Side-chain changes in a nanobody modelled against archaeal sulfurtransferase TusB

Target, TusB: MPKSAFIILKSPQELDPTHTMKRFADSKDASAILLEDGVYQALVDGPSRKLKESAHEVLVSKEDLEARGFGPSDLKAGSAVEYADIVDCIMERTERTITV

Starting nanobody: QVQLQESGGGLVQAGGSLRLSCAASGRTRRLRTMGWFRQAPGKEREFVAAVRLRSGSTYYADSVKGRFTISRDNAKNTVFLQMNSLKPEDTAVYYCAGRDYLNPPDTEEEYDYWGKGTQVTVSS

Modelled complex:
């Protein structure tokens, strides 16, 4: 399966993105990119565990995380990254991008 | 298919300094994180420092903050660990580690590539 970046913009109350992620990629081929309210997926135990099981890396926008009053130490999954790391994932490390 | 080679270990008196180097070779274009772990005799391997090669972001264990500095030379695929104000407690085998992806930098299970280690001994 092609290496896929999944852009996740919605909170866990709005969406469980792992259903779509599992349909289009094995976890070894999936990168999750959390932007906007999608950063909340990595701040709650249940959703965070599902993301870790569904993707081999989870990238959380540091800017969007901090704008909501959180820091990297609050993450239960993934790591806070700069925008350059997100661009690298999309442009250099994956073959397609899917907004969930 | 990334090989990591540490250098710069040795014996130093307490209060002294050492600079460790880790050179990466092989398929290094995918490499995104490099870091250092250490293991003292009878102890578990522990995180020391890491750098993200694209953004330059650095991370340190609390026990070394202010004393150790990690840096990179991307043109040479090399990272350095400048260790100042060394203490006997810093005595350990230091391992270079690398990863093609971005996950928490202090989680040793996430690293794909490991060097053989270099001994650092800090005498009283």
């Amino acid at each position: 399966m092609p290496k896929s970046a999944f852009i996740i913009l919605k909170s866990p109350q709005e969406l469980d993105p792992t259903h779509t992620m599992k349909r289009f990629a094995d976890s070894k081929d999936a990168s999750a990119i959390l932007l906007e309210d999608g950063v909340y997926q990595a701040l709650v135990d249940g959703p965070s565990r599902k993301l870790k099981e569904s993707a081999h890396e989870v990238l959380v926008s540091k800017e969007d995380l901090e704008a909501r009053g959180f820091g990297p130490s609050d993450l239960k999954a993934g790591s806070a990254v700069e925008y350059a790391d997100i661009v690298d994932c999309i442009m250099e490390r994956t073959e397609r991008t899917i907004t969930v | 298919q990334v090989q990591l080679q540490e250098s710069g270990g040795g014996l130093v008196q307490a209060g002294g300094s050492l600079r460790l180097s880790c050179a990466a070779s092989g398929r290094t274009r995918r490499l995104r994180t490099m870091g250092w772990f250490r293991q003292a005799p009878g102890k578990e391997r522990e995180f020391v420092a890491a750098v993200r090669l694209r953004s330059g972001s650095t991370y340190y264990a609390d026990s070394v903050k202010g004393r150790f500095t990690i840096s990179r030379d991307n043109a040479k695929n090399t990272v350095f660990l400048q260790m100042n104000s060394l203490k006997p407690e810093d005595t350990a085998v230091y391992y270079c580690a690398g990863r093609d992806y971005l996950n928490p930098p202090d989680t040793e299970e996430e690293y794909d590539y490991w060097g053989k280690g270099t001994q650092v001994t800090v005498s009283s």

The site on TusB comprised strand residues Glu57, Leu59 and Ser79 to Val81, helical residues Ala84, Asp85, Asp88, Glu92 and Arg93, and loop residues Lys3, His56, Gly78 and Glu82. Nothing was tested at the bench: all structures and effects on binding came from computation. Residues are numbered sequentially along each chain, without an antibody scheme. Each mutant of the nanobody was made from, and compared with, the best design so far, called the reference.

Changing Arg32 to Glu in CDR1 and Arg52 to His in CDR2 was predicted to impair binding severely. Arg32 had formed a salt bridge with target Asp88, while Arg52 had hydrogen-bonded to target Ser79 and the Ala80 backbone. The mutant could not be placed reliably on TusB. A glutamate facing Asp88 would be repelled, but the effects of the two changes could not be separated.

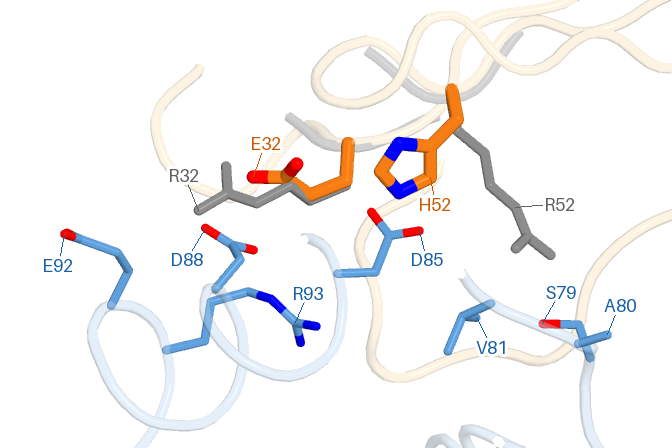
Arg32 to Glu and Arg52 to His, overlaid on the reference pose near target Ser79, Ala80, Asp88 and Arg93, with old side chains gray, new ones orange and target residues blue. Throughout, dashed lines are the polar contacts of just the one model drawn; the discussion ignores those that don't recur across predictions.

With Arg52 to Tyr alone, computed binding went up sharply. Tyrosine kept a hydrogen bond to target Ser79 and added packing against Ser79 and Val81, while the nanobody's Tyr59 took over bonding to the target's Ala80 backbone. A ring with a polar tip probably suited this partly nonpolar strand better than a flexible, charged chain. This mutant became the reference.

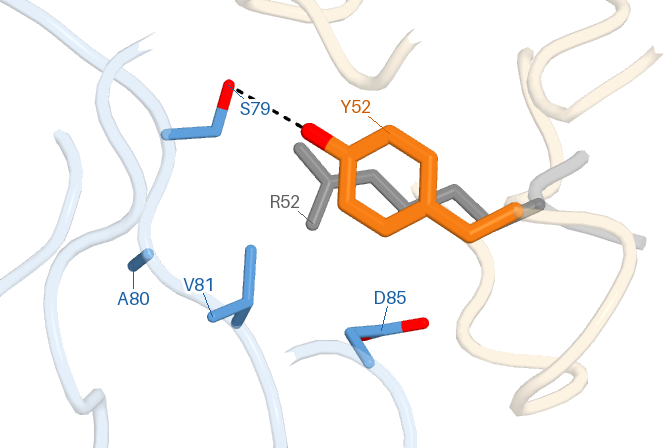
Arg52 to Tyr, with target Ser79, Ala80, Val81 and Asp85.

Arg30 to Ser, in CDR1, left predicted binding essentially unchanged. Arg30 had lain near the like-charged target Lys3 in the starting design, but it had no persistent contact in the current reference, and serine made none. The change was not kept.

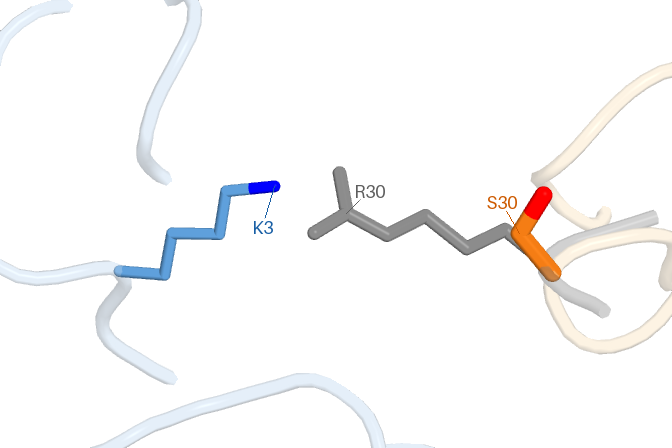
Arg30 to Ser, with target Lys3.

A mutant combining Tyr59 to Val in CDR2 with Pro104 to Asn in CDR3 was predicted to bind worse. Valine, short and without a hydroxyl, lost the hydrogen bond to the target's Ala80 backbone. Pro104 had rested against target Gly78, whereas the asparagine bonded through its backbone to target Ser79. That bond apparently did not offset the losses, although neither change was tested alone.

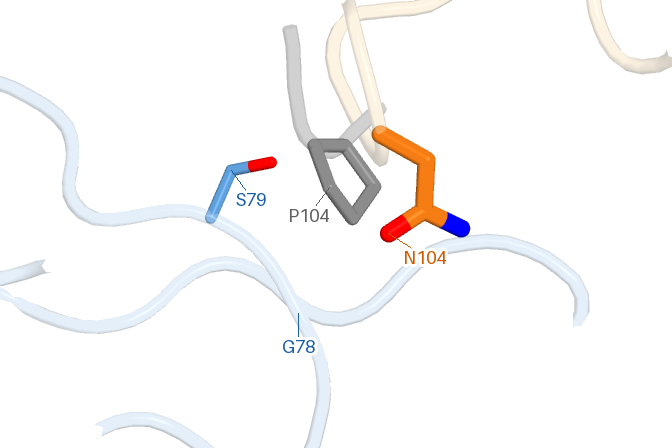
Pro104 to Asn, with target Gly78 and Ser79.

Asp106 to Pro, in CDR3, sent computed binding steeply down. Asp106 had no lasting contact with TusB, yet the mutant had no dependable pose, so contacts did not explain the result. Proline restricts the backbone, and a third in succession after the nanobody's Pro104 and Pro105 may have distorted the loop.

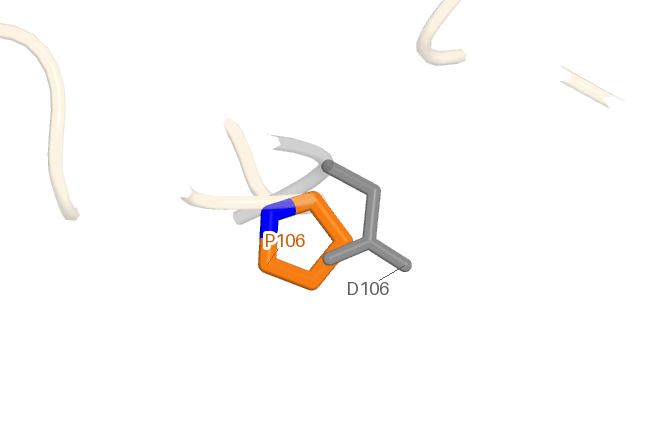
Asp106 to Pro, overlaid on the reference pose, with no target residue near enough to draw.

Replacing Arg99 with Tyr, also in CDR3, was predicted to impair binding. The arginine had only grazed target His56, and the tyrosine found no stable partner. So marginal a contact hardly accounted for the decline, which may have reflected an effect on loop shape.

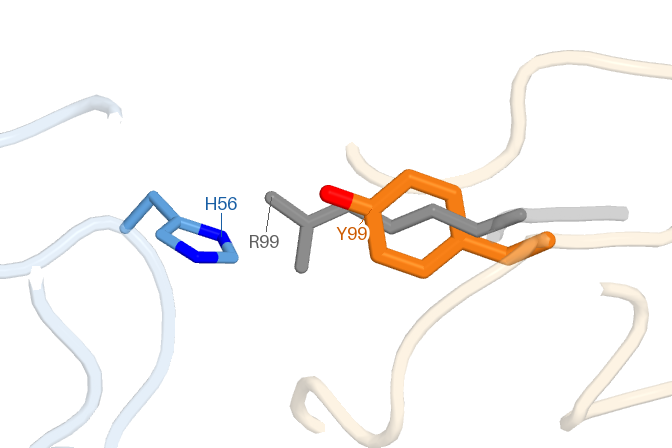
Arg99 to Tyr, with target His56.

After Arg29 to Ser in CDR1, computed binding stayed about level. Neither residue engaged TusB consistently, suggesting that this charge contributed little. The reference was retained.

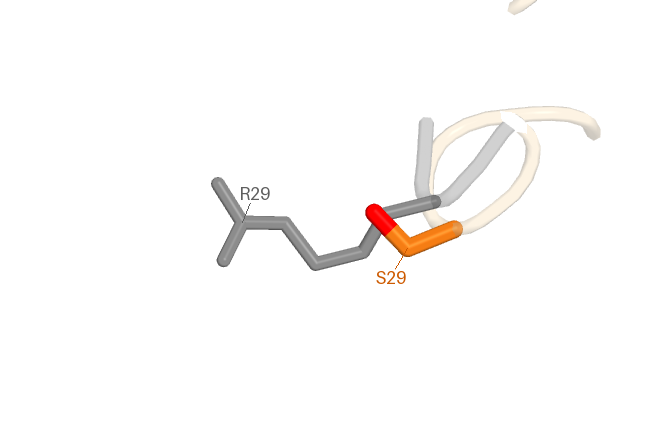
Arg29 to Ser, with no target residue near enough to draw.

Tyr52 to His, together with Asn103 to His in CDR3, gave a mutant predicted to bind much worse. Tyr52 had bonded to target Ser79 and packed on Val81, and the Asn103 backbone had also bonded to Ser79. No convincing complex emerged. The shorter histidine may not reproduce the reach of tyrosine, but here, as earlier, His52 was accompanied by another change.

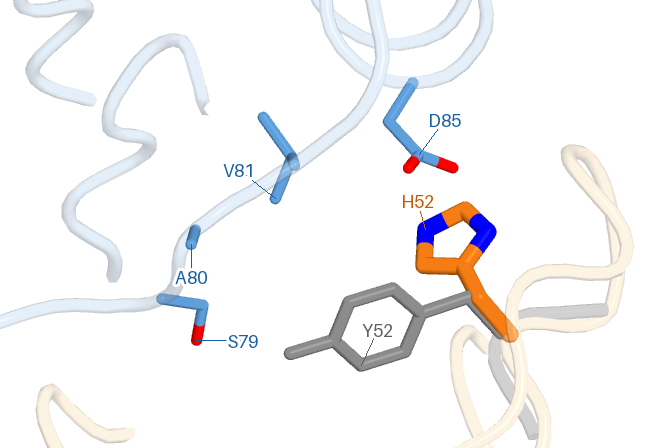
Tyr52 to His, overlaid on the reference pose near target Ser79, Ala80, Val81 and Asp85.

Thr33 to Val in CDR1, combined with Arg54 to Ile in CDR2, was predicted to improve binding. Position 33 stayed out of steady contact. Ile54 gave up the arginine's salt bridge to target Asp88 but packed against both Ala84 and Asp88, and the backbone of the nanobody's Ser55 gained a hydrogen bond to target Asp85. A compact hydrophobic side chain may have let CDR2 settle against the helix, though Val33 could have contributed indirectly. Both changes entered the reference.

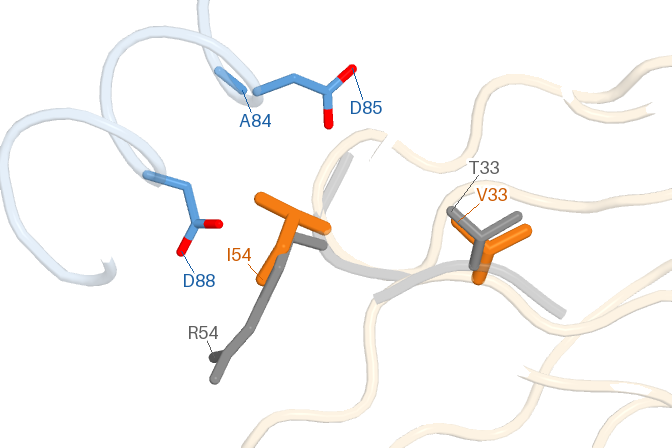
Arg54 to Ile and Thr33 to Val, with target Ala84, Asp85 and Asp88.

Computed binding fell markedly when Ser57 in CDR2 was changed to Lys. Serine had only brushed target Glu82 and Asp85. Despite those nearby acids, the lysine ended up close to the like-charged target Lys62. Tyr52 also lost its packing on target Val81, and Ser55 its backbone bond to target Asp85, suggesting that repulsion or bulk had shifted the loop.

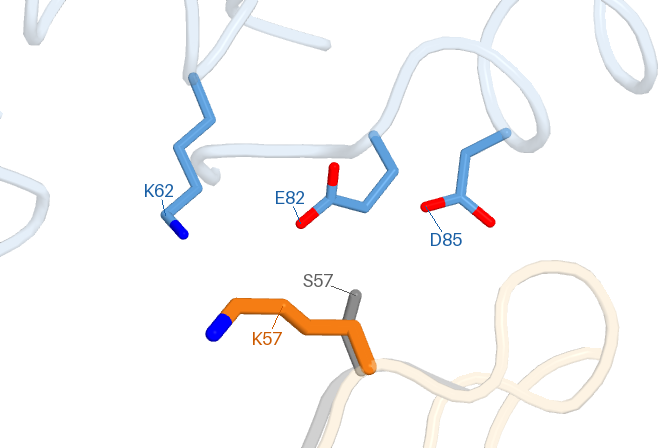
Ser57 to Lys, with target Lys62, Glu82 and Asp85.

Tyr52 to Lys was predicted to impair binding greatly. Lysine hydrogen-bonded to target Ser79 and the Ala80 backbone, as the original arginine had, but lacked the ring's packing on Ser79 and Val81. The poorer showing of both basic residues suggested that hydrogen bonds could not substitute for that packing.

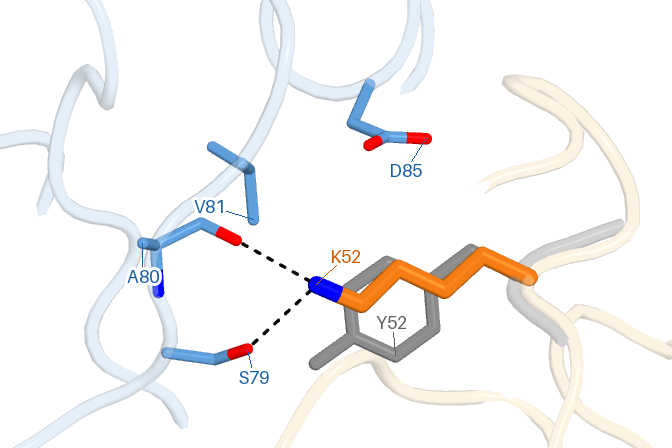
Tyr52 to Lys, with target Ser79, Ala80, Val81 and Asp85.

The pairing of Ser55 to Arg in CDR2 and Pro105 to Ile in CDR3 was predicted to bind far worse. Ser55 had nestled against target Glu82 and bonded to Asp85 through both backbone and side chain, while Pro105 had only skimmed target Ser79. The mutant's placement was uncertain. Arginine may have been too large despite its complementary charge, or losing the proline may have loosened CDR3.

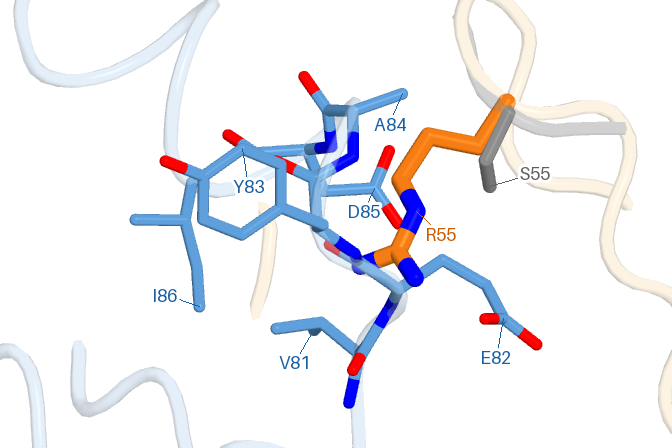
Ser55 to Arg, overlaid on the reference pose beside target Val81 to Ile86.

Changing Arg32 to Gln brought a large drop in computed binding. Arg32 had packed against target Asp88 and Arg93, forming a salt bridge with the former while tolerating the like charge of the latter. Neutral glutamine would relieve that repulsion but could not form the salt bridge, and no reliable pose was found. The attraction thus appeared to matter more.

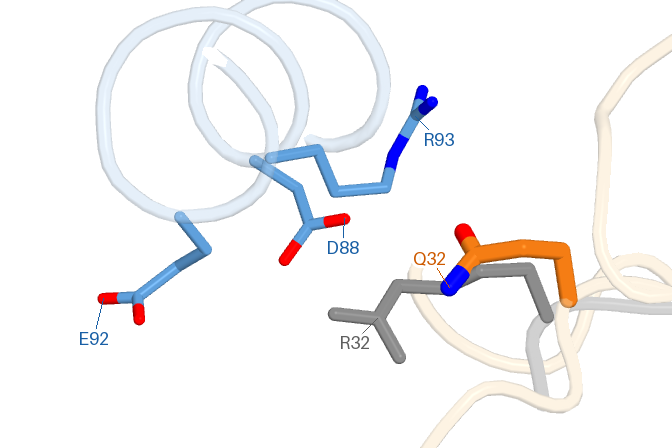
Arg32 to Gln, with target Asp88, Glu92 and Arg93.

With both Tyr52 and Tyr59 changed to Trp, the nanobody was predicted to bind much worse. Trp52 packed along target Ser79, Ala80 and Val81 but lost the hydrogen bond to Ser79. Trp59 made only glancing contact with target Ala80 in place of a hydrogen bond, and Pro104 came away from target Gly78. Larger rings evidently did not make up for the missing hydroxyls, though the share of each change was unknown.

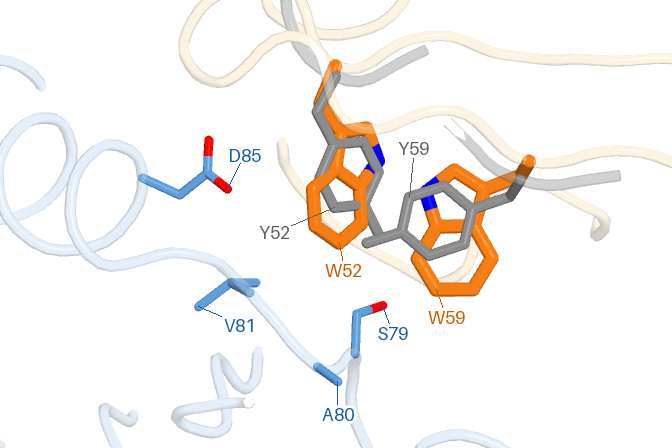
Tyr52 to Trp and Tyr59 to Trp, with target Ser79, Ala80, Val81 and Asp85.

Arg32 to Lys was predicted to impair binding heavily. Lysine preserved the salt bridge with target Asp88 and the packing on Arg93, but no longer packed on Asp88. In CDR2, Tyr52 lost its packing on target Val81 and Ser55 its backbone bond to target Asp85. Positive charge alone therefore seemed insufficient, and arginine's longer reach and flat guanidinium group may have helped seat the nanobody.

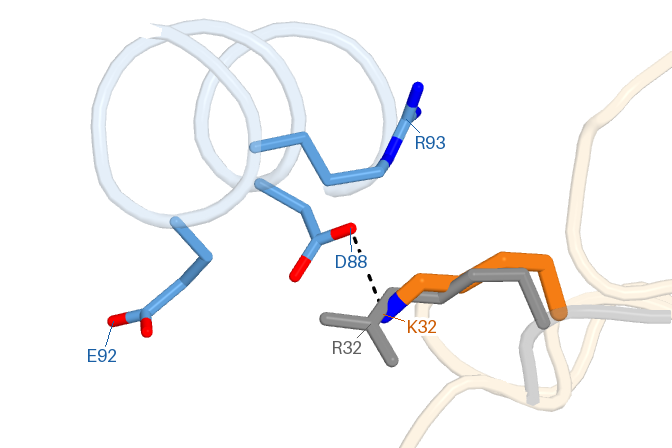
Arg32 to Lys, with target Asp88, Glu92 and Arg93.

For Leu102 to Thr with Asn103 to Gln, both in CDR3, computed binding went far down. Leu102 had packed on target Leu59 and Asp85, with backbone bonds to Glu57 and Ser79; the smaller, more polar threonine made only faint contacts. Gln103 kept the asparagine's bonds to the target's His56 backbone and Ser79 but lost its packing on Glu57. The contacts pointed mainly to position 102, although the changes were not separated.

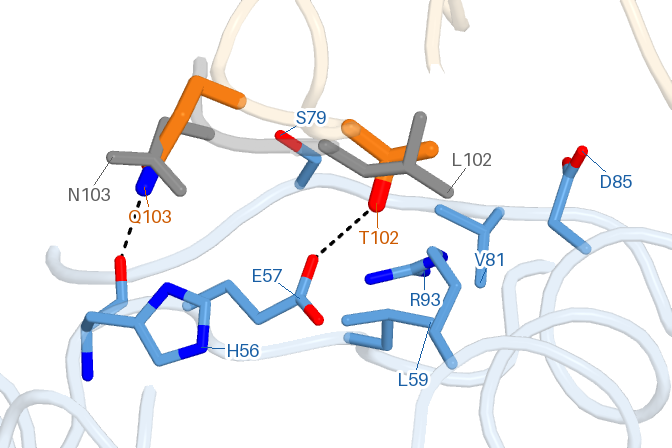
Leu102 to Thr and Asn103 to Gln, with target His56, Glu57, Leu59, Ser79, Val81, Asp85 and Arg93.

The best design overall carried Thr33 to Val, Arg52 to Tyr and Arg54 to Ile. It was predicted to bind far better than the starting nanobody, with a confidently modelled interface.

Final nanobody: QVQLQESGGGLVQAGGSLRLSCAASGRTRRLRVMGWFRQAPGKEREFVAAVYLISGSTYYADSVKGRFTISRDNAKNTVFLQMNSLKPEDTAVYYCAGRDYLNPPDTEEEYDYWGKGTQVTVSS

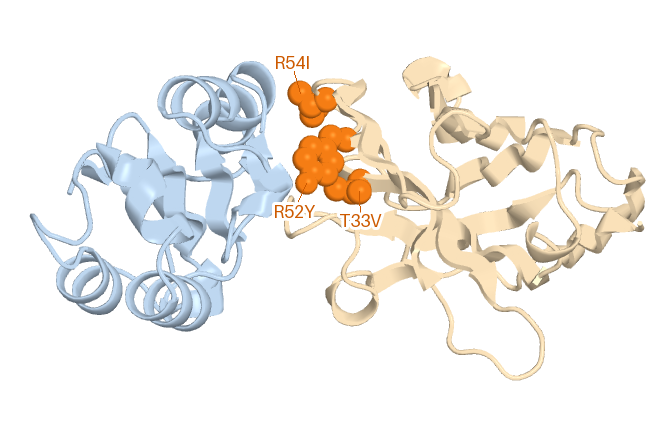
The whole final complex, with TusB pale blue, the nanobody pale orange and side chains differing from the start as orange spheres.

The predictions favored a binder that combined close packing with hydrogen bonds along the TusB strands and adjoining helix. The clearest preferences were arginine at nanobody position 32, facing target Asp88, and tyrosine at 52, covering target Ser79 and Val81. Paired changes gave less direct support for a hydrophobic Ile54 against target Ala84, a small polar Ser55 at target Asp85, and Tyr59 bonded to the target's Ala80 backbone. In CDR3, Tyr101, which was never varied, lay against target His56 and Glu57, Leu102 supplied nonpolar bulk at target Leu59, Asn103 bonded to target His56 and Ser79, and Pro104 covered target Gly78.

The models disfavored lysine at nanobody positions 32, 52 and 57, glutamine at 32, tyrosine at 99, proline at 106, and tryptophans at 52 and 59 together. Serine was tolerated at 29 or 30. Although the site was rich in acidic residues, the predictions favored fit over added positive charge.